# Side-chain swaps in a minibinder against a PTS IIA component

The target is the IIA component of an N-acetylgalactosamine-specific PTS system from Mycoplasmatota, possibly a single domain of it.

Target sequence: MKVDFIIVGHAKYPEGIKSVLEFVVGIEENVYTYNIDENNEINSLKTKLETHFNNDNAKVIIADIPGGSPHQKAMELAMNNKKQQVIVFGGLSTSAIIDTSIKALLLSPSDFETLKNNCKANFDNIASFTTYYSN

The starting design is a 74-residue minibinder: MSDRERRQAEALRRMAELNRARFRFIRFLIRRLKEARREGTEESKEIAEELREMIREVMEIFDEAMREVQEEMQ

Co-folded model of the target and the binder:
């Protein structure tokens, strides 16, 4: 019944996203944030992220920038732990992150395939989580 | 204001109304779900399951409505 909802990224991105989840939908339990900046190296983030692979919770990992070092480390850990239930996003929009956090909160252990399918749909339909306009 | 601009402005207003409604409703239901999970009785576990289903239904209803609004912005 638990998902570790993990937000990784540069500067205050992870804290900012967590604050949006708390404010908009009241989700704060099992939301973890790890960042890199001048005072926090990528190896420190990697070590903290690794601790989540010591439990049996599903892992939903949100990285800010596709291909950035937080995303690379999350993918590395997921690929090295293929028996665990892991989903990784890079570059997901804020509205899609909110939607994903709600679906993660609703997860029971028997429903990981449902969570996977819902997350894949958010990826496949990412345009529905953003808008565009120009003159 | 052109017809295109009018439609897009109206769609943005409708998106705001939909999001305001859905997130207020979901936030309320999530609060109830967290309270039921903390209590831990057999009765509260049944209530938690009903709340999870209600949250799913609300998400589905608003996802469909939001999709229709976004199509109008095309």
């Amino acid at each position: 019944m638990k998902v570790d909802f993990i937000i990784v990224g540069h500067a205050k991105y992870p804290e900012g996203i967590k604050s949006v989840l708390e404010f908009v939908v009241g989700i704060e339990e099992n939301v973890y944030t790890y960042n890199i900046d001048e005072n926090n190296e990528i190896n420190s983030l990697k070590t903290k992220l690794e601790t989540h692979f010591n439990n049996d919770n599903a892992k939903v990992i949100i990285a800010d920038i596709p291909g950035g070092s937080p995303h690379q480390k999350a993918m590395e850990l997921a690929m090295n732990n293929k028996k665990q239930q892991v989903i990784v996003f890079g570059g997901l929009s804020t509205s899609a992150i909110i939607d994903t956090s709600i679906k993660a909160l609703l997860l029971s252990p028997s429903d990981f395939e449902t969570l996977k399918n819902n997350c894949k749909a958010n990826f496949d339909n990412i345009a529905s989580f953003t808008t565009y306009y120009s003159n | 204001m052109s017809d295109r601009e009018r439609r897009q402005a109206e769609a943005l207003r409708r998106m705001a109304e939909l999001n305001r409604a859905r997130f207020r409703f979901i936030r309320f239901l999530i609060r109830r779900l967290k309270e039921a999970r903390r209590e831990g009785t057999e009765e509260s576990k049944e209530i938690a399951e009903e709340l999870r289903e209600m949250i799913r239904e609300v998400m589905e209803i608003f996802d469909e409505a939001m999709r229709e609004v976004q199509e109008e912005m095309q």

All structures and outcomes described here are computed, and none has been tested experimentally.

The binder meets the target with two helices. On the first, Phe23, Ile26 and Ile30 cover a nonpolar patch formed by target Val24, Val25, Ile27, Ile98, Ile102 and Leu105. Binder Arg27, Lys34 and Arg37 hydrogen-bond to the target backbone, while Arg4 and Gln8 lie against target Tyr133. The second helix runs from target Leu106 past Ile102 to Ser128 and Thr131. Each mutant is built on the current lead, initially this design, and compared with it.

## I26E

Swapping in I26E is predicted to leave an equally good binder. Binder Ile26 rests against target Ile102, whereas glutamate only grazes Ile102 and Val25, and binder Phe23 loses contact with target Val25 and Ile98. The contacts do not explain why these losses are tolerated.

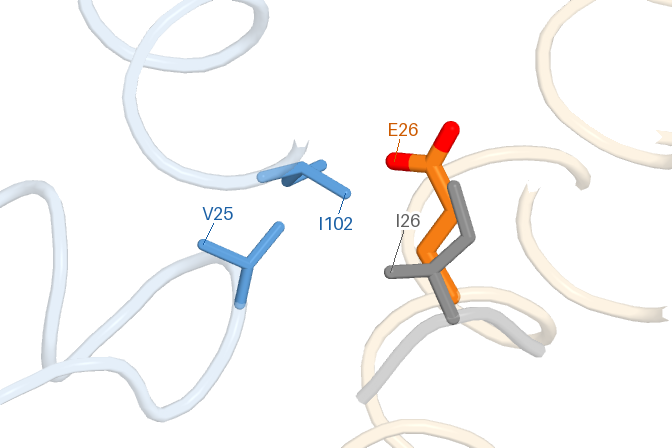
I26E, with the old side chain in gray, the new in orange, and target Val25 and Ile102 in blue. The close-ups each come from a single predicted structure, whose polar contacts are dashed; the text goes by what most predictions agree on, which may be fewer bonds.

## R52I and Q70S

The bottom line on R52I with Q70S is that predicted binding is unaffected. On the binder's second helix, Ile52 still touches target Leu106 but gives up arginine's backbone hydrogen bond there and its contact with Ser108. The short Ser70 loses glutamine's bond to the target Ser128 backbone. Both bonds appear dispensable.

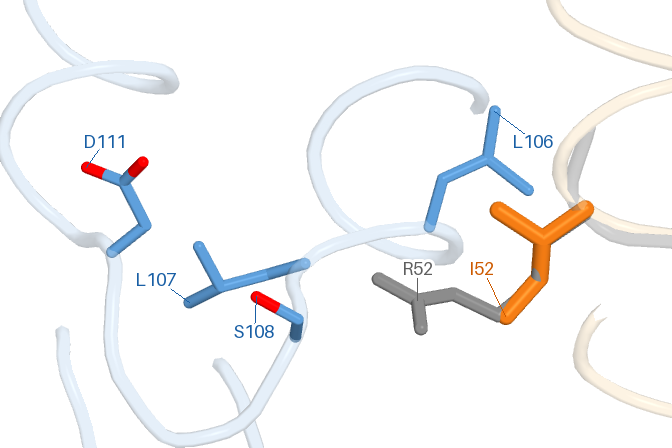
R52I beside target Leu106, Leu107, Ser108 and Asp111.

## K34Q

In the K34Q mutant, the modelled interaction is strengthened. Binder Lys34 bonds to the backbone of target Gly26 and forms a salt bridge with Glu28. Glutamine trades that bridge for backbone hydrogen bonds to Gly26, Glu28 and Glu29 together, probably because its amide can both donate and accept. Although binder Arg4, Met15 and Phe23 shed some contacts, this mutant becomes the current lead.

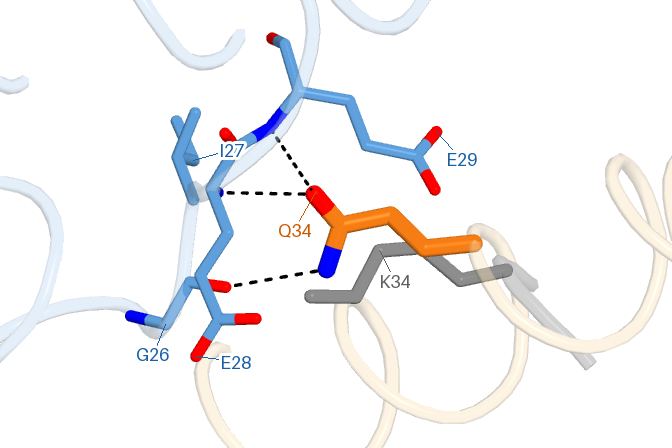
K34Q at the target loop from Gly26 to Glu29.

## R4K and E5S

Compared with the current lead, the binder carrying R4K and E5S shows no change in predicted affinity. In the lead, binder Arg4 and Glu5 only brush the target around Tyr133. Lys4 makes no lasting contact and Ser5 remains marginal, so there seems little to lose.

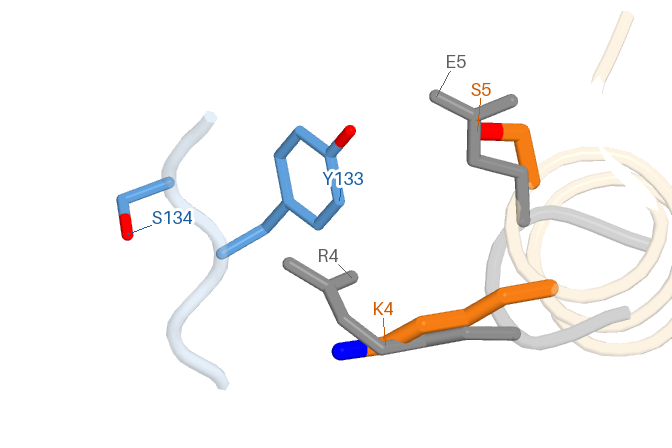
R4K and E5S near target Tyr133 and Ser134.

## F23V and I30Y

The computed outcome of F23V with I30Y is a large loss, and the binder can no longer be placed reliably. Valine shrinks the side chain covering target Val24 and Val25, while tyrosine adds bulk where isoleucine fits among target Val25, Ile27, Ile102 and Leu105. Either swap could be responsible.

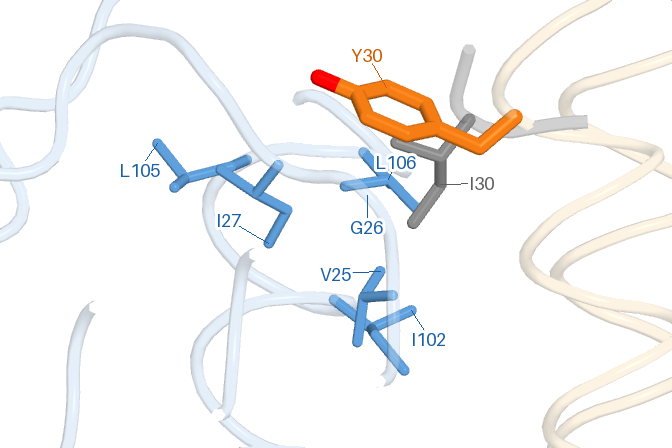
I30Y among target Val25, Gly26, Ile27, Ile102, Leu105 and Leu106.

## R27K

Swapping in R27K is expected to leave binding about as strong. Binder Arg27 bonds to the backbone of target Val24. Lysine bonds to that of target Phe23 instead and stays against Val25, suggesting that a neighbouring backbone partner serves equally well.

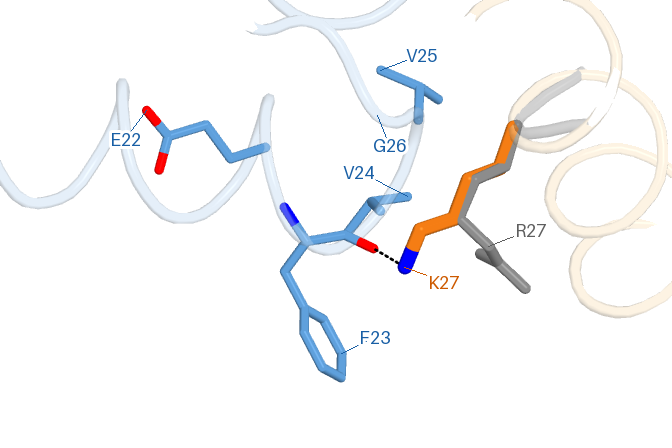
R27K along target Glu22 to Gly26.

## F23M and R27F

For F23M with R27F, the bottom line is poorer predicted binding. Binder Met23 keeps target Val24 but loses Val25. Binder Phe27 lies across target Phe23, Val25 and Gly26 but cannot replace arginine's hydrogen bond. Either loss, or both, may account for the result.

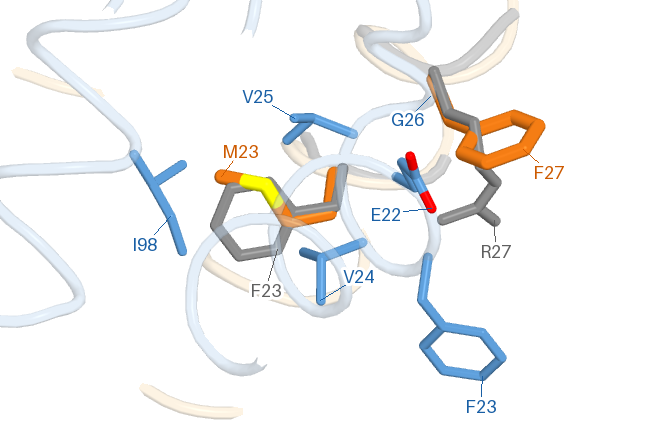
R27F and F23M with target Glu22 to Gly26 and Ile98.

## I30T

In the I30T mutant, the predicted interaction is preserved. Binder Thr30 retains isoleucine's contacts with target Ile27 and Leu105, loses Ile102, and now hydrogen-bonds to the Val25 backbone. Its similar branched shape and the added bond plausibly offset the smaller nonpolar surface.

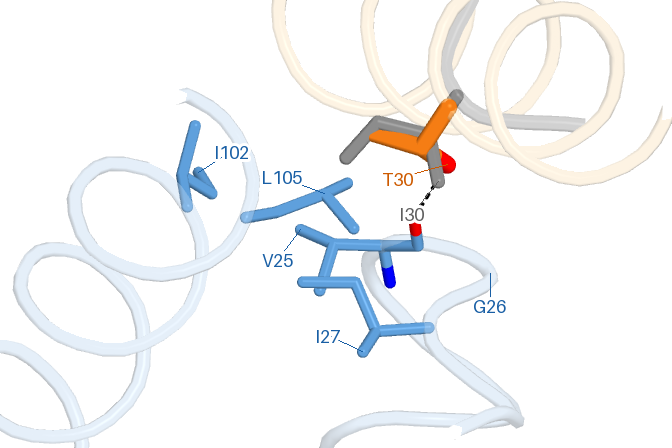
I30T with target Val25, Gly26, Ile27, Ile102 and Leu105.

## F23I

Against the current lead, F23I shows a large loss of predicted affinity. Binder Ile23 reaches target Val24 but not Val25. Binder Ile26 also leaves target Ile102, Arg27 shifts its backbone bond, and Gln34 loses its bond to target Glu29. The broad phenylalanine ring may seat the whole helix in a way that hydrophobicity alone cannot.

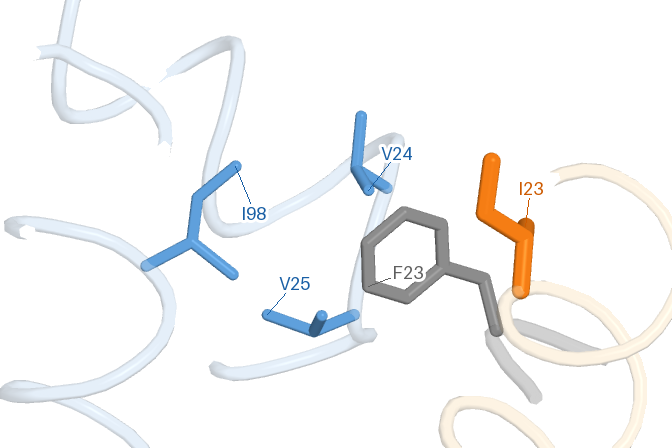
F23I beside target Val24, Val25 and Ile98.

## E5D and I26L

The computed outcome of E5D with I26L is an improvement. Binder Asp5 hydrogen-bonds to target Tyr133, which the longer glutamate only skims, and binder Arg4 now bonds to and rests against the same tyrosine. Binder Leu26 keeps target Val25 but releases Ile102. The Tyr133 contacts offer a plausible reason, although neither swap is isolated. Both carry forward in the current lead.

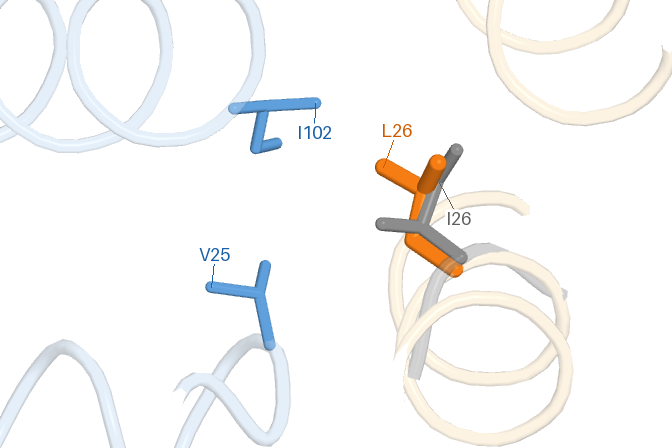
I26L beside target Val25 and Ile102.

## Q34K

Swapping in Q34K is predicted to leave a weaker binder. Restoring lysine recovers the salt bridge with target Glu28 but forfeits the backbone bonds to Glu28 and Glu29, and binder Leu26 and Ile30 lose nonpolar contacts. This acidic loop again seems better matched by backbone hydrogen bonding than by opposite charge.

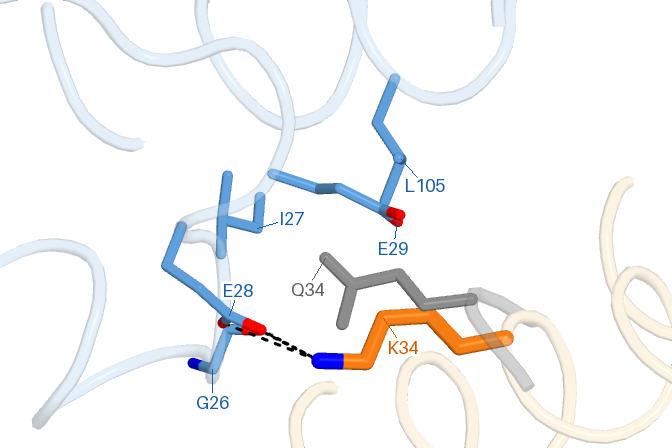
Q34K with target Gly26 to Glu29 and Leu105.

## R37E

The bottom line on R37E is that modelled binding is unaffected. Binder Arg37 bonds to the target Leu105 backbone, whereas glutamate finds no stable partner. Binder Arg56 meanwhile takes over from Arg52 at the target Leu106 backbone, suggesting an adaptable edge to the interface.

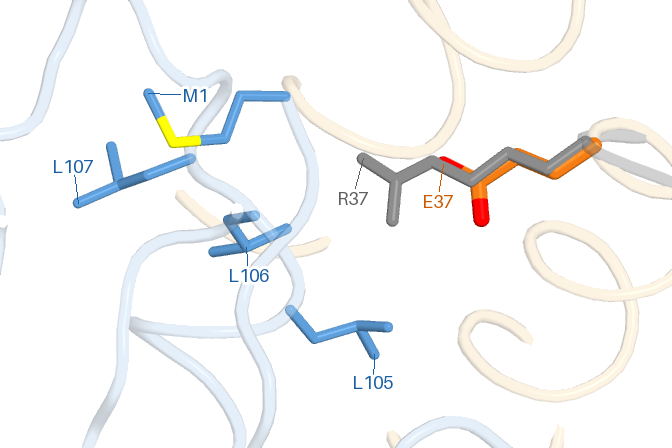
R37E near target Met1, Leu105, Leu106 and Leu107.

## I30E

In the I30E mutant, the predicted interaction is greatly weakened. Binder Glu30 abandons isoleucine's place among target Val25, Ile27, Ile102 and Leu105 for Gly26 and Leu106, and binder Leu33 slips from Leu105 to Leu106. A carboxylate is probably too costly to bury in this nonpolar pocket.

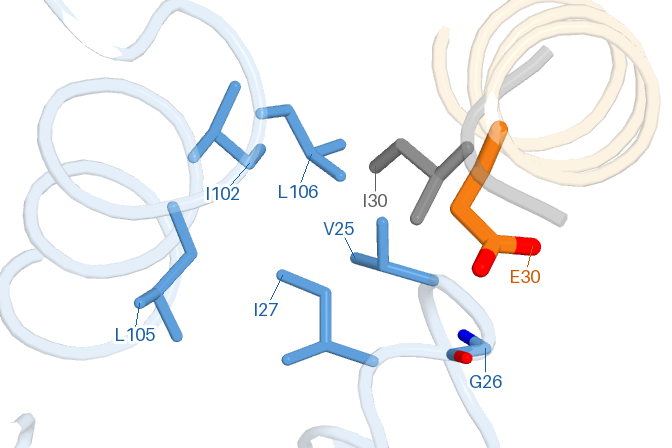
I30E among target Val25, Gly26, Ile27, Ile102, Leu105 and Leu106.

## L33Y and Q34H

Relative to the current lead, L33Y with Q34H shows a loss of predicted affinity. Binder Tyr33 touches target Leu105, as leucine does. Binder His34 keeps the backbone bond to target Glu28 but not those to Gly26 and Glu29, and binder Arg37 loses its bond to target Leu105. The thinner loop network is a likely cause, though tyrosine's bulk may contribute.

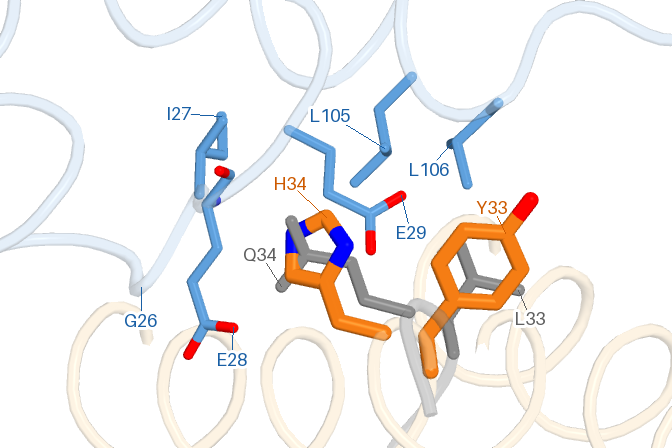
Q34H and L33Y with target Gly26 to Glu29, Leu105 and Leu106.

## R27H

The expected outcome of R27H is no change in binding. Binder His27 bonds to the backbone of target Glu22 instead of Val24 and stays against Val25, while binder Arg31 gains a salt bridge with target Glu28. Several hydrogen-bond donors thus appear workable at position 27.

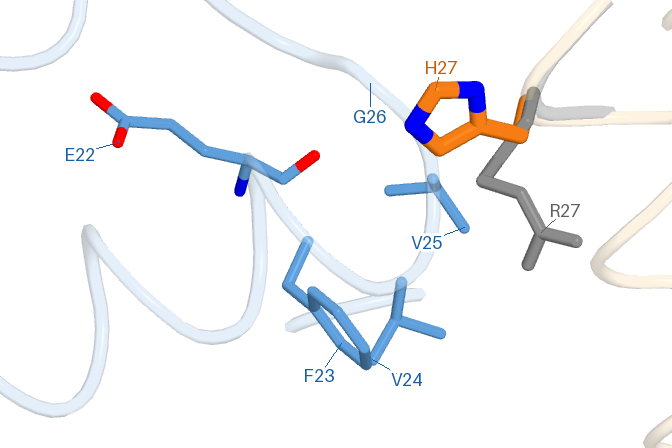
R27H along target Glu22 to Gly26.

## D5L

Swapping in D5L is predicted to leave a weaker binder. Leucine cannot reproduce the hydrogen bond from binder Asp5 to target Tyr133, and binder Arg4 loses its hold on Tyr133 and Ser134. Aspartate may therefore both bind the tyrosine and position the neighbouring arginine.

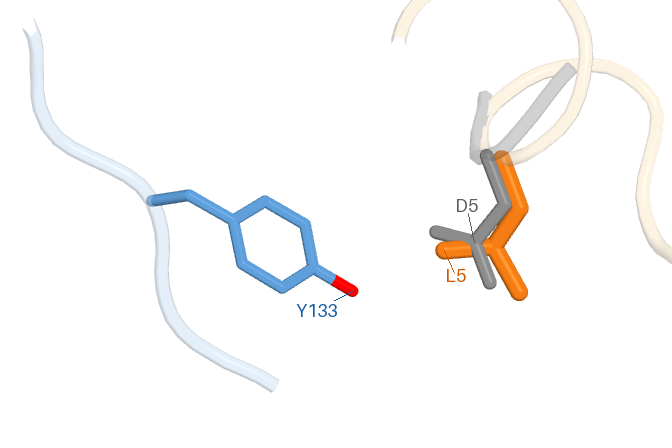
D5L beside target Tyr133.

## I30K

For I30K, the bottom line is much poorer predicted binding. Like glutamate, binder Lys30 leaves the nonpolar pocket for target Gly26 and Leu106. It gains a backbone bond to Gly26, but binder Phe23 and Leu26 both lose target Val25. The pocket apparently resists long charged side chains of either sign.

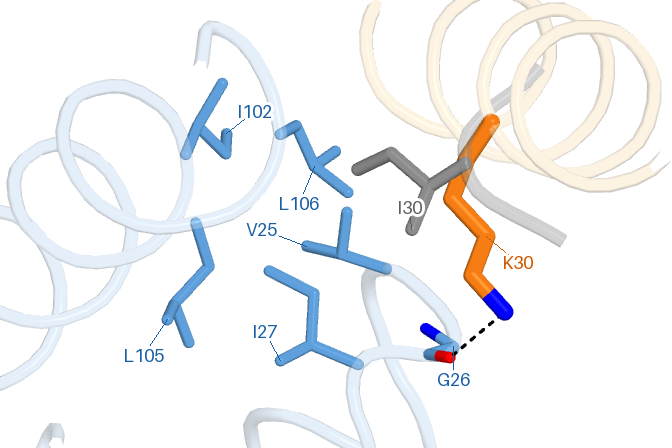
I30K among target Val25, Gly26, Ile27, Ile102, Leu105 and Leu106.

## R31Q

In the R31Q mutant, the modelled interaction is preserved. Binder Arg31 and its replacement both make only glancing contact with target Gly26 and Glu28, consistent with a peripheral position. Binder Arg4 loses its bond to target Tyr133 without evident cost.

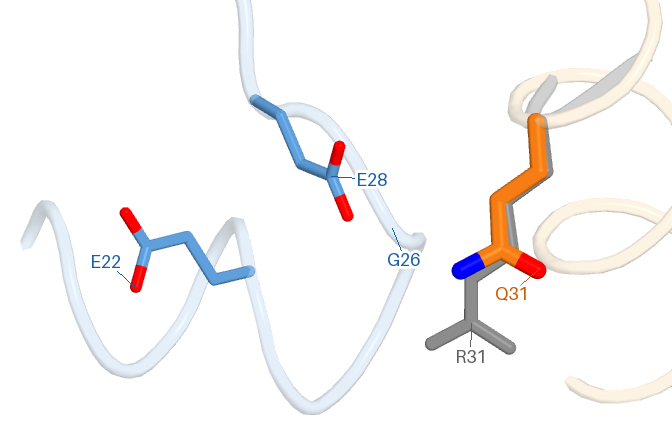
R31Q near target Glu22, Gly26 and Glu28.

## The final design

The best design carries K34Q, E5D and I26L. It has a confidently modelled interface and is predicted to bind far better than the starting design.

Final sequence: MSDRDRRQAEALRRMAELNRARFRFLRFLIRRLQEARREGTEESKEIAEELREMIREVMEIFDEAMREVQEEMQ

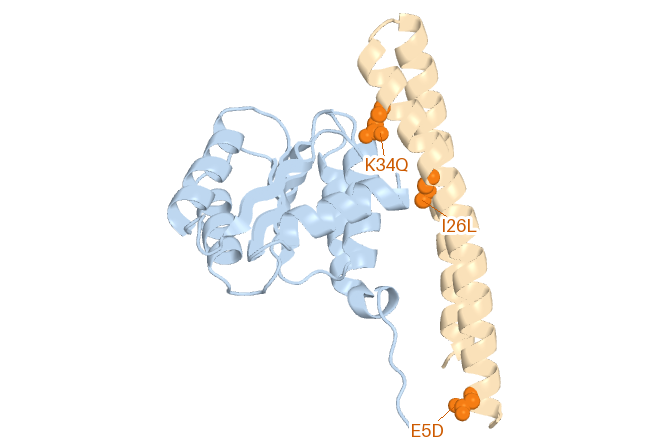
The final complex, with the target in pale blue, the binder in pale orange, and the side chains changed from the start as orange spheres.

## What the target asks of a binder

The predictions favor a nonpolar centre flanked by hydrogen bonds. Binder position 23 does best with phenylalanine over target Val24 and Val25. Position 30 calls for a compact, uncharged side chain, isoleucine or threonine, against target Ile27 and Leu105. Glutamine is preferred at 34, where it grips the backbone of the target's Gly26 to Glu29 loop, and aspartate at 5 appears to secure target Tyr133.

Binder position 27 accepts arginine, lysine or histidine, each bonding to the target backbone, while positions 26, 31, 37, 52 and 70 tolerate the swaps tried. The predictions argue against replacing the ring at 23 with an aliphatic side chain, placing a charge at 30, returning to lysine at 34, or exchanging the aspartate at 5 for leucine.